Side-chain swaps in a minibinder against TsaE

The target was the tRNA threonylcarbamoyladenosine biosynthesis protein TsaE from Desulfonatronospira.

Target sequence: MVDLSFVKPLFLPDEEATLELGRKLGLFFTSRGFFPAVFFCGELGTGKTTMIRGIVSALPGGDEAEVSSPSFNLANIYPTRPETLHVDLYRLQGLEPDQDVEELLAGQERLILLEWGDFLPESQRPRDRVDISLKFCNGSREALITLSGEGEKLRSSSICG

Starting binder: QTRRLGLKFDPEHQDKYEEIEEMFDDVKERLERGEDSEELREDLAELAEKLQEFIDEVKNEKQRDFLRRYLALVRRQ

Backbone model:
């Protein structure tokens, strides 16, 4: 069970663990009927895309999605319900988002998953969000997960889906 | 179906861009699943060389800066 209020990292011994944590997050979001933006921070290879694959696979329509990193592309859009917008912001390092990026992120009724989310200026980050920091740990990975904004109010109401 | 929104290069550079994108996606996937091999290190070095060659060919400074950012990312692996 994912504890979105925890203060210590989650240990991810292998790729399957990363994928399963993603799956649990997707199920959690679905059970709550609440789809906050998810901001991923971490170096290349720490598992950002793998966890996104897990999240998407657990959503209605996820079996029709071909999840891969947008990398050199700005975004991938998956046919989940709600529709998932998968963005890679590495290209924006040190740059202001242009109008296309702003319009894409301003869209409504999409689950937004951002790789390199810390490159988005704080003033443009949605209030209701999950921040996932991934790092290497002795050949494995660790994830630190926090919930911000209105999403924090749902933590104490714990409703089984 | 999955839809993609991205940066477009001039037709003369599109094949090279797609080759590099494929190489980058490959090394990223291998890194994410925990591969730690000499073959991966060799492929990262080859990718870095291909990125540098492409940077030297591209004249648009915005596109050059884009490629330089990914070269730096690859090199620190």
């Amino acid at each position: 069970m994912v504890d979105l209020s925890f203060v210590k990292p989650l240990f991810l011994p292998d790729e399957e663990a990363t994928l399963e944590l993603g799956r649990k997050l997707g199920l959690f979001f679905t059970s709550r009927g609440f789809f906050p933006a998810v901001f991923f921070c971490g170096e290349l290879g720490t598992g950002k895309t793998t966890m996104i694959r897990g999240i998407v696979s657990a959503l209605p329509g996820g079996d029709e999605a071909e999840v891969s990193s947008p990398s050199f592309n700005l975004a991938n859009i998956y046919p989940t319900r709600p529709e998932t917008l998968h963005v890679d912001l590495y290209r924006l390092q040190g740059l202001e988002p242009d109008q296309d990026v702003e319009e894409l992120l301003a869209g409504q009724e999409r689950l937004i998953l951002l790789e390199w989310g810390d490159f988005l200026p704080e003033s443009q980050r949605p209030r209701d969000r999950v921040d996932i920091s991934l790092k290497f740990c002795n050949g494995s990975r660790e994830a630190l997960i926090t919930l911000s904004g209105e999403g924090e109010k749902l933590r104490s109401s714990s409703i089984c889906g | 179906q999955t839809r993609r929104l991205g940066l477009k290069f001039d037709p003369e550079h599109q094949d090279k861009y797609e080759e590099i994108e494929e190489m980058f996606d490959d090394v990223k996937e291998r890194l994410e699943r925990g591969e730690d091999s000499e073959e991966l290190r060799e492929d990262l070095a080859e990718l870095a060389e291909k990125l540098q060659e492409f940077i030297d060919e591209v004249k648009n400074e915005k596109q050059r800066d884009f490629l330089r950012r990914y070269l730096a990312l690859v090199r620190r692996q």

Nothing here was measured at the bench; every structure and every effect on binding is a prediction.

1. The first trial swapped binder Leu7 to Ile and Leu31 to Phe, and computed binding went down. Leu7, in a loop, had only grazed the target, while Leu31 in helix 1 had rested against target Leu44. The variant could not be placed reliably on the target, so no contacts explained the loss, and the starting design was kept.

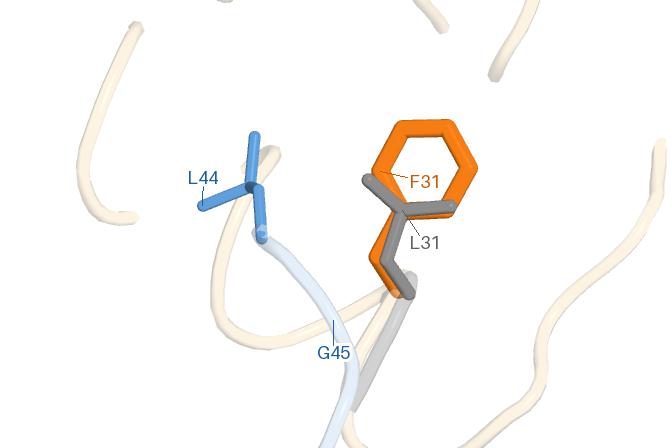
Leu31 to Phe, with the old side chain in gray, the new one in orange, and target Leu44 and Gly45 in blue. These views use one predicted model apiece and draw its polar contacts as dashes; only those that persist from model to model count as bonds in the text.

2. Swapping Leu73 to Tyr in helix 3 was predicted to be damaging. The leucine had nestled among target Leu44, Tyr90 and Trp116. A longer ring with a polar tip may not have fitted that hydrophobic patch, but the modelled complex was too uncertain to tell.

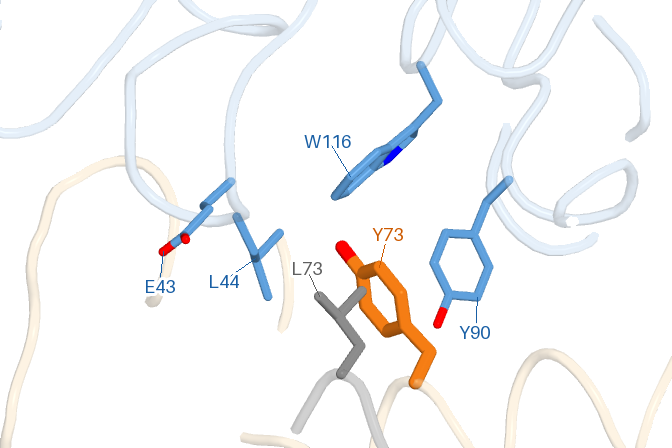
Leu73 to Tyr, with target Glu43, Leu44, Tyr90 and Trp116.

3. With Leu5 to Ala and Leu31 to Ile, predicted affinity fell. In the binder's strand, Ala5 kept the backbone hydrogen bonds to target Leu74 and Ala75 but no longer reached Ile77. Ile31 still touched target Leu44, while the backbone bond to target Arg141 passed to binder Glu32. Lost hydrophobic contact was a plausible cause, though either swap could have been responsible.

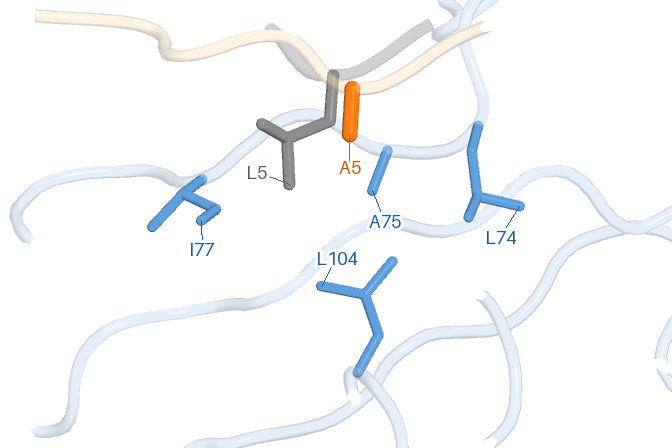
Leu5 to Ala, with target Leu74, Ala75, Ile77 and Leu104.

4. Phe66 to Glu, in helix 3, came out ahead in the prediction and gave a new best design so far. The phenylalanine had lain against target Phe72 and Arg91; the glutamate gave up the aromatic contact and formed a salt bridge with that arginine. Pairing the charge was apparently worth more than covering it with a ring.

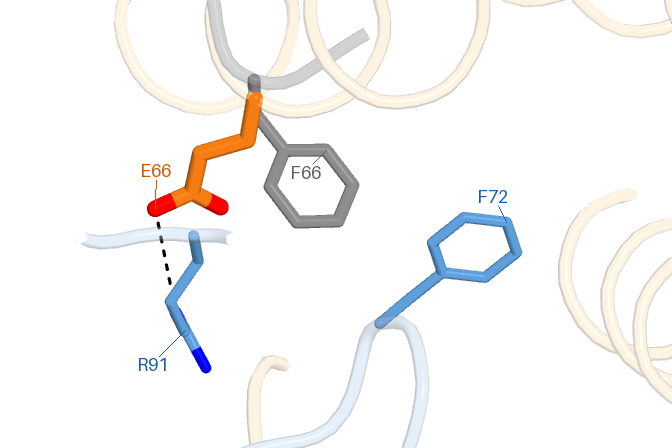
Phe66 to Glu, beside target Phe72 and Arg91.

5. Lys28 to Glu, in helix 1, left computed binding about level and was not kept. Like the lysine, the glutamate touched target Leu44 and hydrogen-bonded to Ser69. It added a bond to target Ser71 but brought its negative charge near Glu115, and the two effects may have cancelled.

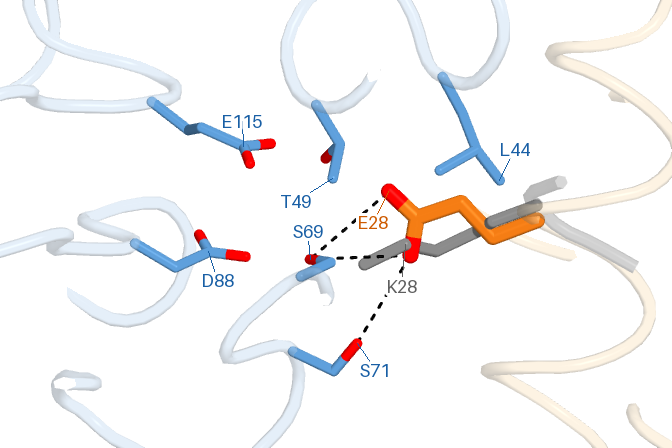
Lys28 to Glu, with target Leu44, Ser69, Ser71 and Glu115.

6. When Leu7 to Tyr was combined with Asp25 to Asn, predicted affinity rose, and both were carried forward. Tyr7 settled against target Leu74 and Arg91, where leucine had made little contact. Asn25 in helix 1 preserved the hydrogen bond to target Ser71, and binder Lys28 gained a salt bridge with target Asp88. Fuller packing and the removal of a negative charge could each have helped.

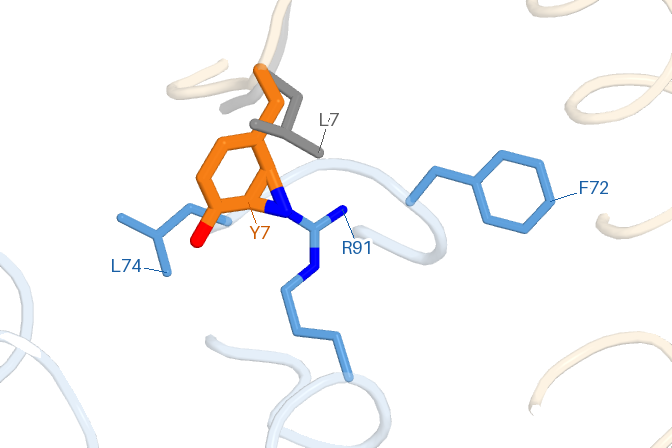
Leu7 to Tyr, with target Phe72, Leu74 and Arg91.

7. Arg4 to Thr with Tyr7 to Lys was predicted to be tolerated, without displacing the best design so far. In the strand, Thr4 touched target Asn73 and hydrogen-bonded to Asn76, both of which the arginine had only skimmed. Lys7 lost the tyrosine's contacts with target Leu74 and Arg91, so a gain at one site may have offset a loss at the other.

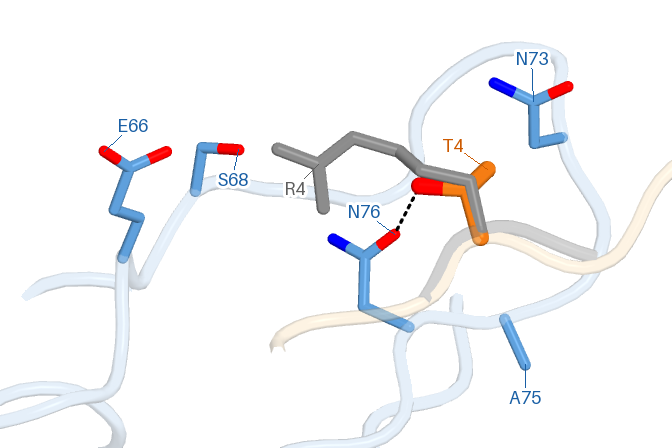
Arg4 to Thr, with target Glu66, Ser68, Asn73, Ala75 and Asn76.

8. Tyr70 to Arg, in helix 3, made little difference to predicted affinity, and the tyrosine stayed. Arginine reproduced both the hydrogen bond to the backbone of target Ser71 and the packing against Phe72 and Tyr90. A long side chain ending in a hydrogen-bond donor seemed an adequate substitute, even near the like charge of target Arg91.

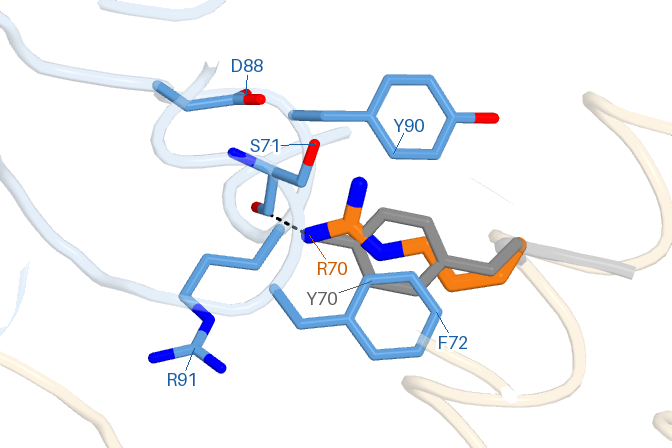
Tyr70 to Arg, with target Ser71, Phe72, Asp88, Tyr90 and Arg91.

9. After the swap of Arg69 to Val in helix 3, computed binding went down sharply. The arginine had hydrogen-bonded to the backbone of target Arg91, lain against Gln93, and bonded through its own backbone to target Tyr90. Valine merely touched that tyrosine, and binder Leu73 lost contact with target Trp116. The short, branched side chain probably lacked the necessary reach and polar tip.

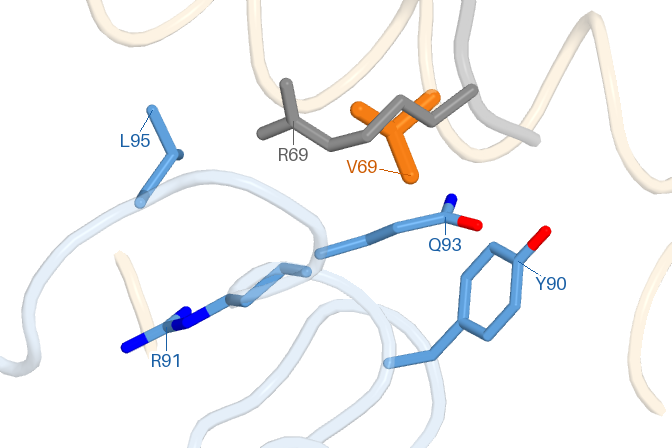
Arg69 to Val, with target Tyr90, Arg91, Gln93 and Leu95.

10. Leu5 to Tyr together with Asn25 to Tyr came out behind in the prediction. Tyr5 maintained the strand pairing, but its side chain left target Ala75 and Ile77 for Leu104. Tyr25 lost the hydrogen bond to target Ser71 and made only glancing contacts. Either ring may have been too bulky for its site.

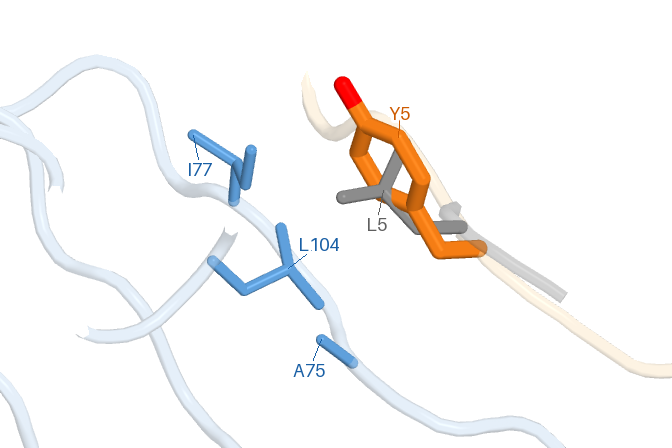
Leu5 to Tyr, with target Ala75, Ile77 and Leu104.

11. Tyr7 to Ile and Glu32 to Asp left predicted affinity essentially unchanged, and the pair was set aside. Ile7 hardly reached the target. In helix 1, Glu32 had hydrogen-bonded to the backbone of target Lys48, Thr49 and Thr50; the shorter aspartate bonded to the backbone of target Gly47 and still held the Thr50 side chain. Backbone amides are good partners for a carboxylate, which may be why either acid fitted.

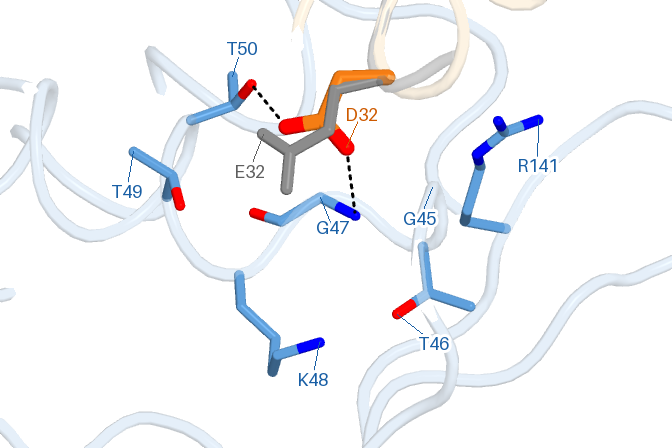
Glu32 to Asp, with target Gly45 through Thr50 and Arg141.

12. Gln1 to His with Lys28 to Pro was predicted to be severely damaging. Binder position 1 stayed at the fringe of the interface. Pro28 still touched target Leu44 but lost the hydrogen bond to Ser69 and the salt bridge to Asp88, and binder Asn25 and Glu32 also lost hydrogen bonds. Distortion of helix 1 by proline was the likelier cause, although that swap was not tested alone.

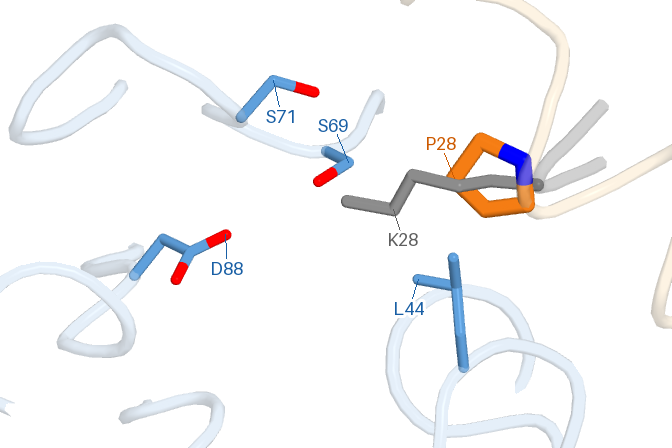
Lys28 to Pro, with target Leu44, Ser69, Ser71 and Asp88.

13. On swapping Tyr70 to Phe, predicted affinity fell steeply. The ring still sat against target Phe72 and Tyr90, but without the hydroxyl it could not hydrogen-bond to the backbone of target Ser71. Since arginine had kept that bond and been tolerated, the donor appeared to matter more than aromatic character.

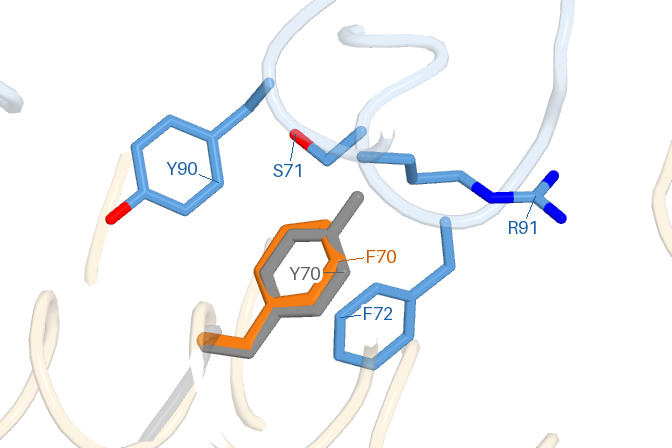
Tyr70 to Phe, with target Ser71, Phe72, Tyr90 and Arg91.

14. Tyr70 to Met came out behind in the prediction. Methionine preserved the contacts with target Phe72 and Tyr90 but made no bond to the Ser71 backbone. This again suggested that filling the space was not enough, though the contacts did not explain why it cost less than phenylalanine.

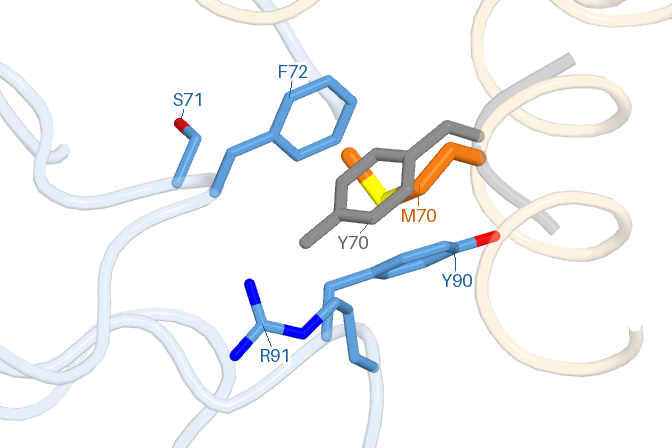
Tyr70 to Met, with target Ser71, Phe72, Tyr90 and Arg91.

15. With Leu5 to Val and Tyr70 to Gln, computed binding went down a long way. Val5 retained the strand pairing and the contacts with target Ala75 and Ile77. Gln70 lost both the bond to target Ser71 and the contact with Tyr90. Glutamine can donate a hydrogen bond but was perhaps too short to make this one; a contribution from the valine could not be excluded.

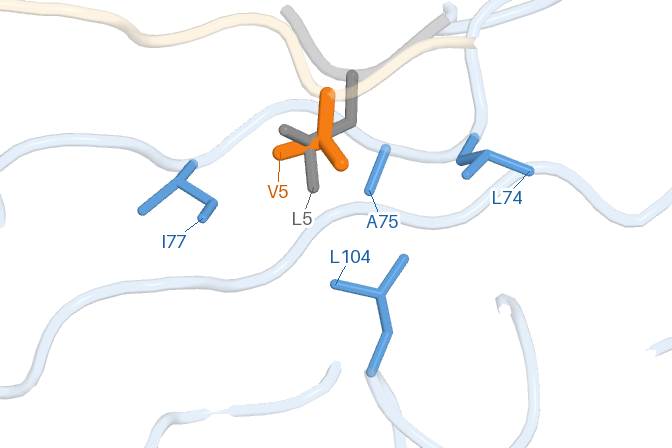
Leu5 to Val, with target Leu74, Ala75, Ile77 and Leu104.

16. Ile20 to Ala and Glu32 to Asp, both in helix 1, were predicted to be advantageous together and entered the best design so far. Ala20 largely withdrew from target Phe72, which binder Leu51 in helix 2 now touched. Asp32 hydrogen-bonded to target Gly47 and Thr50. Binder Asn25 gained a bond to the backbone of target Ser69, and binder Lys62 a salt bridge to target Asp98. The smaller side chains may have let the helices settle differently, but neither swap could be credited alone.

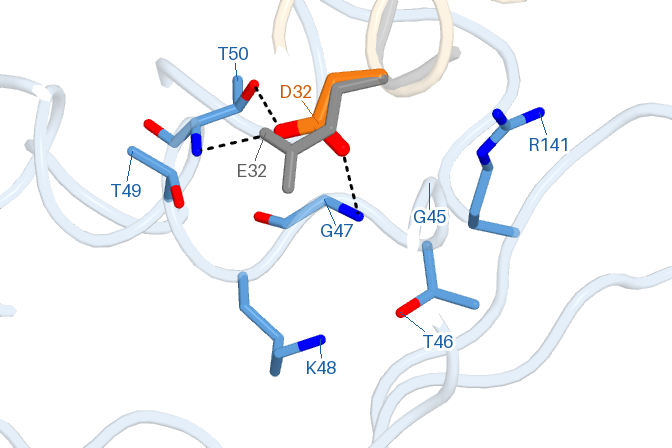
Glu32 to Asp, beside target Gly45 through Thr50 and Arg141.

17. With Glu21 to His in helix 1, computed binding went up, and the swap was kept. Histidine preserved the glutamate's contact with target Phe72 and its hydrogen bond to Asn73. It also lay against target Pro70 and Asn73 and bonded to the proline's backbone. That backbone can only accept a hydrogen bond, so a ring able to donate one probably suited this loop better than a carboxylate.

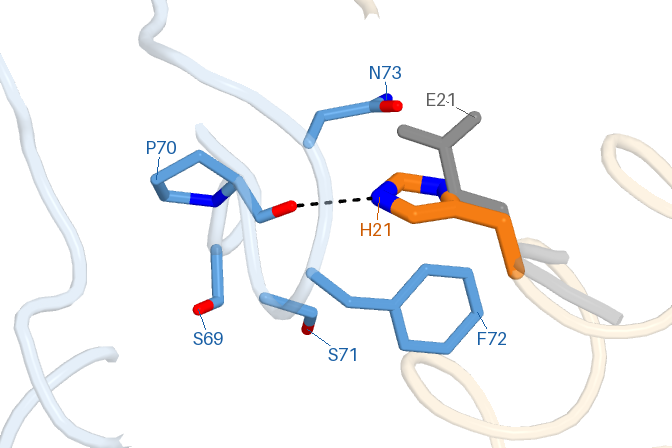
Glu21 to His, with target Ser69, Pro70, Ser71, Phe72 and Asn73.

18. Glu66 to Phe combined with Tyr70 to Arg lowered predicted affinity, and neither was kept. Phe66 regained contact with target Phe72 at the expense of the salt bridge to Arg91. Arg70 held the bond to the backbone of target Ser71 and paired with Asp88. The earlier single swaps pointed to the loss of binder Glu66 as the likelier cause, though they had been made in different backgrounds.

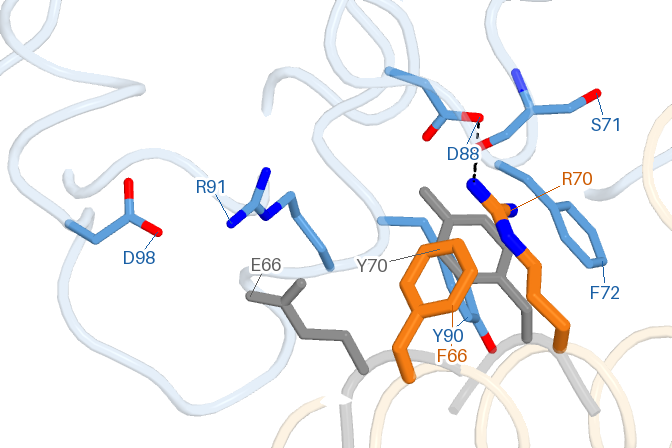
Tyr70 to Arg and Glu66 to Phe, with target Ser71, Phe72, Asp88, Tyr90, Arg91 and Asp98.

The best design overall was the one from trial 17, which came out far ahead of the start in the prediction and had a confidently modelled interface. It carried Leu7 to Tyr, Ile20 to Ala, Glu21 to His, Asp25 to Asn, Glu32 to Asp and Phe66 to Glu.

Final binder: QTRRLGYKFDPEHQDKYEEAHEMFNDVKERLDRGEDSEELREDLAELAEKLQEFIDEVKNEKQRDELRRYLALVRRQ

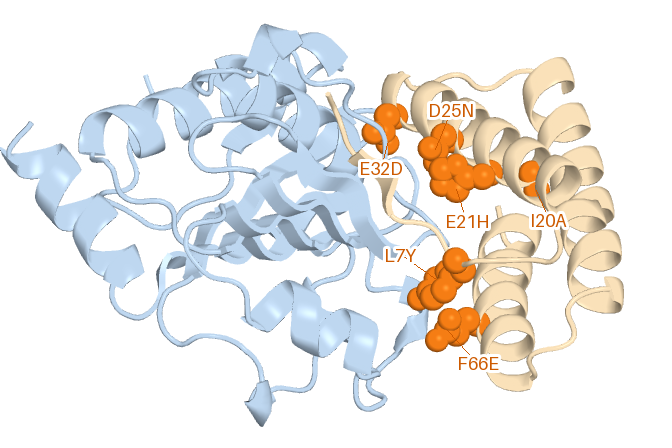
The whole final complex, with the target in pale blue, the binder in pale orange, and side chains that differ from the start as orange spheres.

The predictions favored a binder that surrounded target Phe72 while hydrogen-bonding to the loop that carries it. The clearest requirement was at binder position 70: a side chain long enough to donate a bond to the backbone of target Ser71, as tyrosine and arginine did. Single swaps also supported histidine at binder position 21, against target Pro70 and Asn73; glutamate at 66, facing target Arg91; and arginine at 69, reaching the backbone of that same residue. Binder Tyr7, Ala20, Asn25 and Asp32 were favored only as members of pairs, and either acid at position 32 could engage the target stretch from Gly45 to Thr50.

Around these, the favored models kept the binder's strand paired with target Leu74, Ala75 and Ile77, with leucine at binder position 5, and kept binder Leu31 and Leu73 against target Leu44. Binder position 28 accepted lysine or glutamate, both of which bonded to target Ser69.

The predictions argued most strongly against losing the hydrogen bond from binder position 70, shortening Arg69 to valine and, on the evidence of a paired swap, putting proline into helix 1. Tyrosine at 73 was also disfavored, and aromatic rings at 5, 25 and 31 appeared only in pairs whose computed binding went down.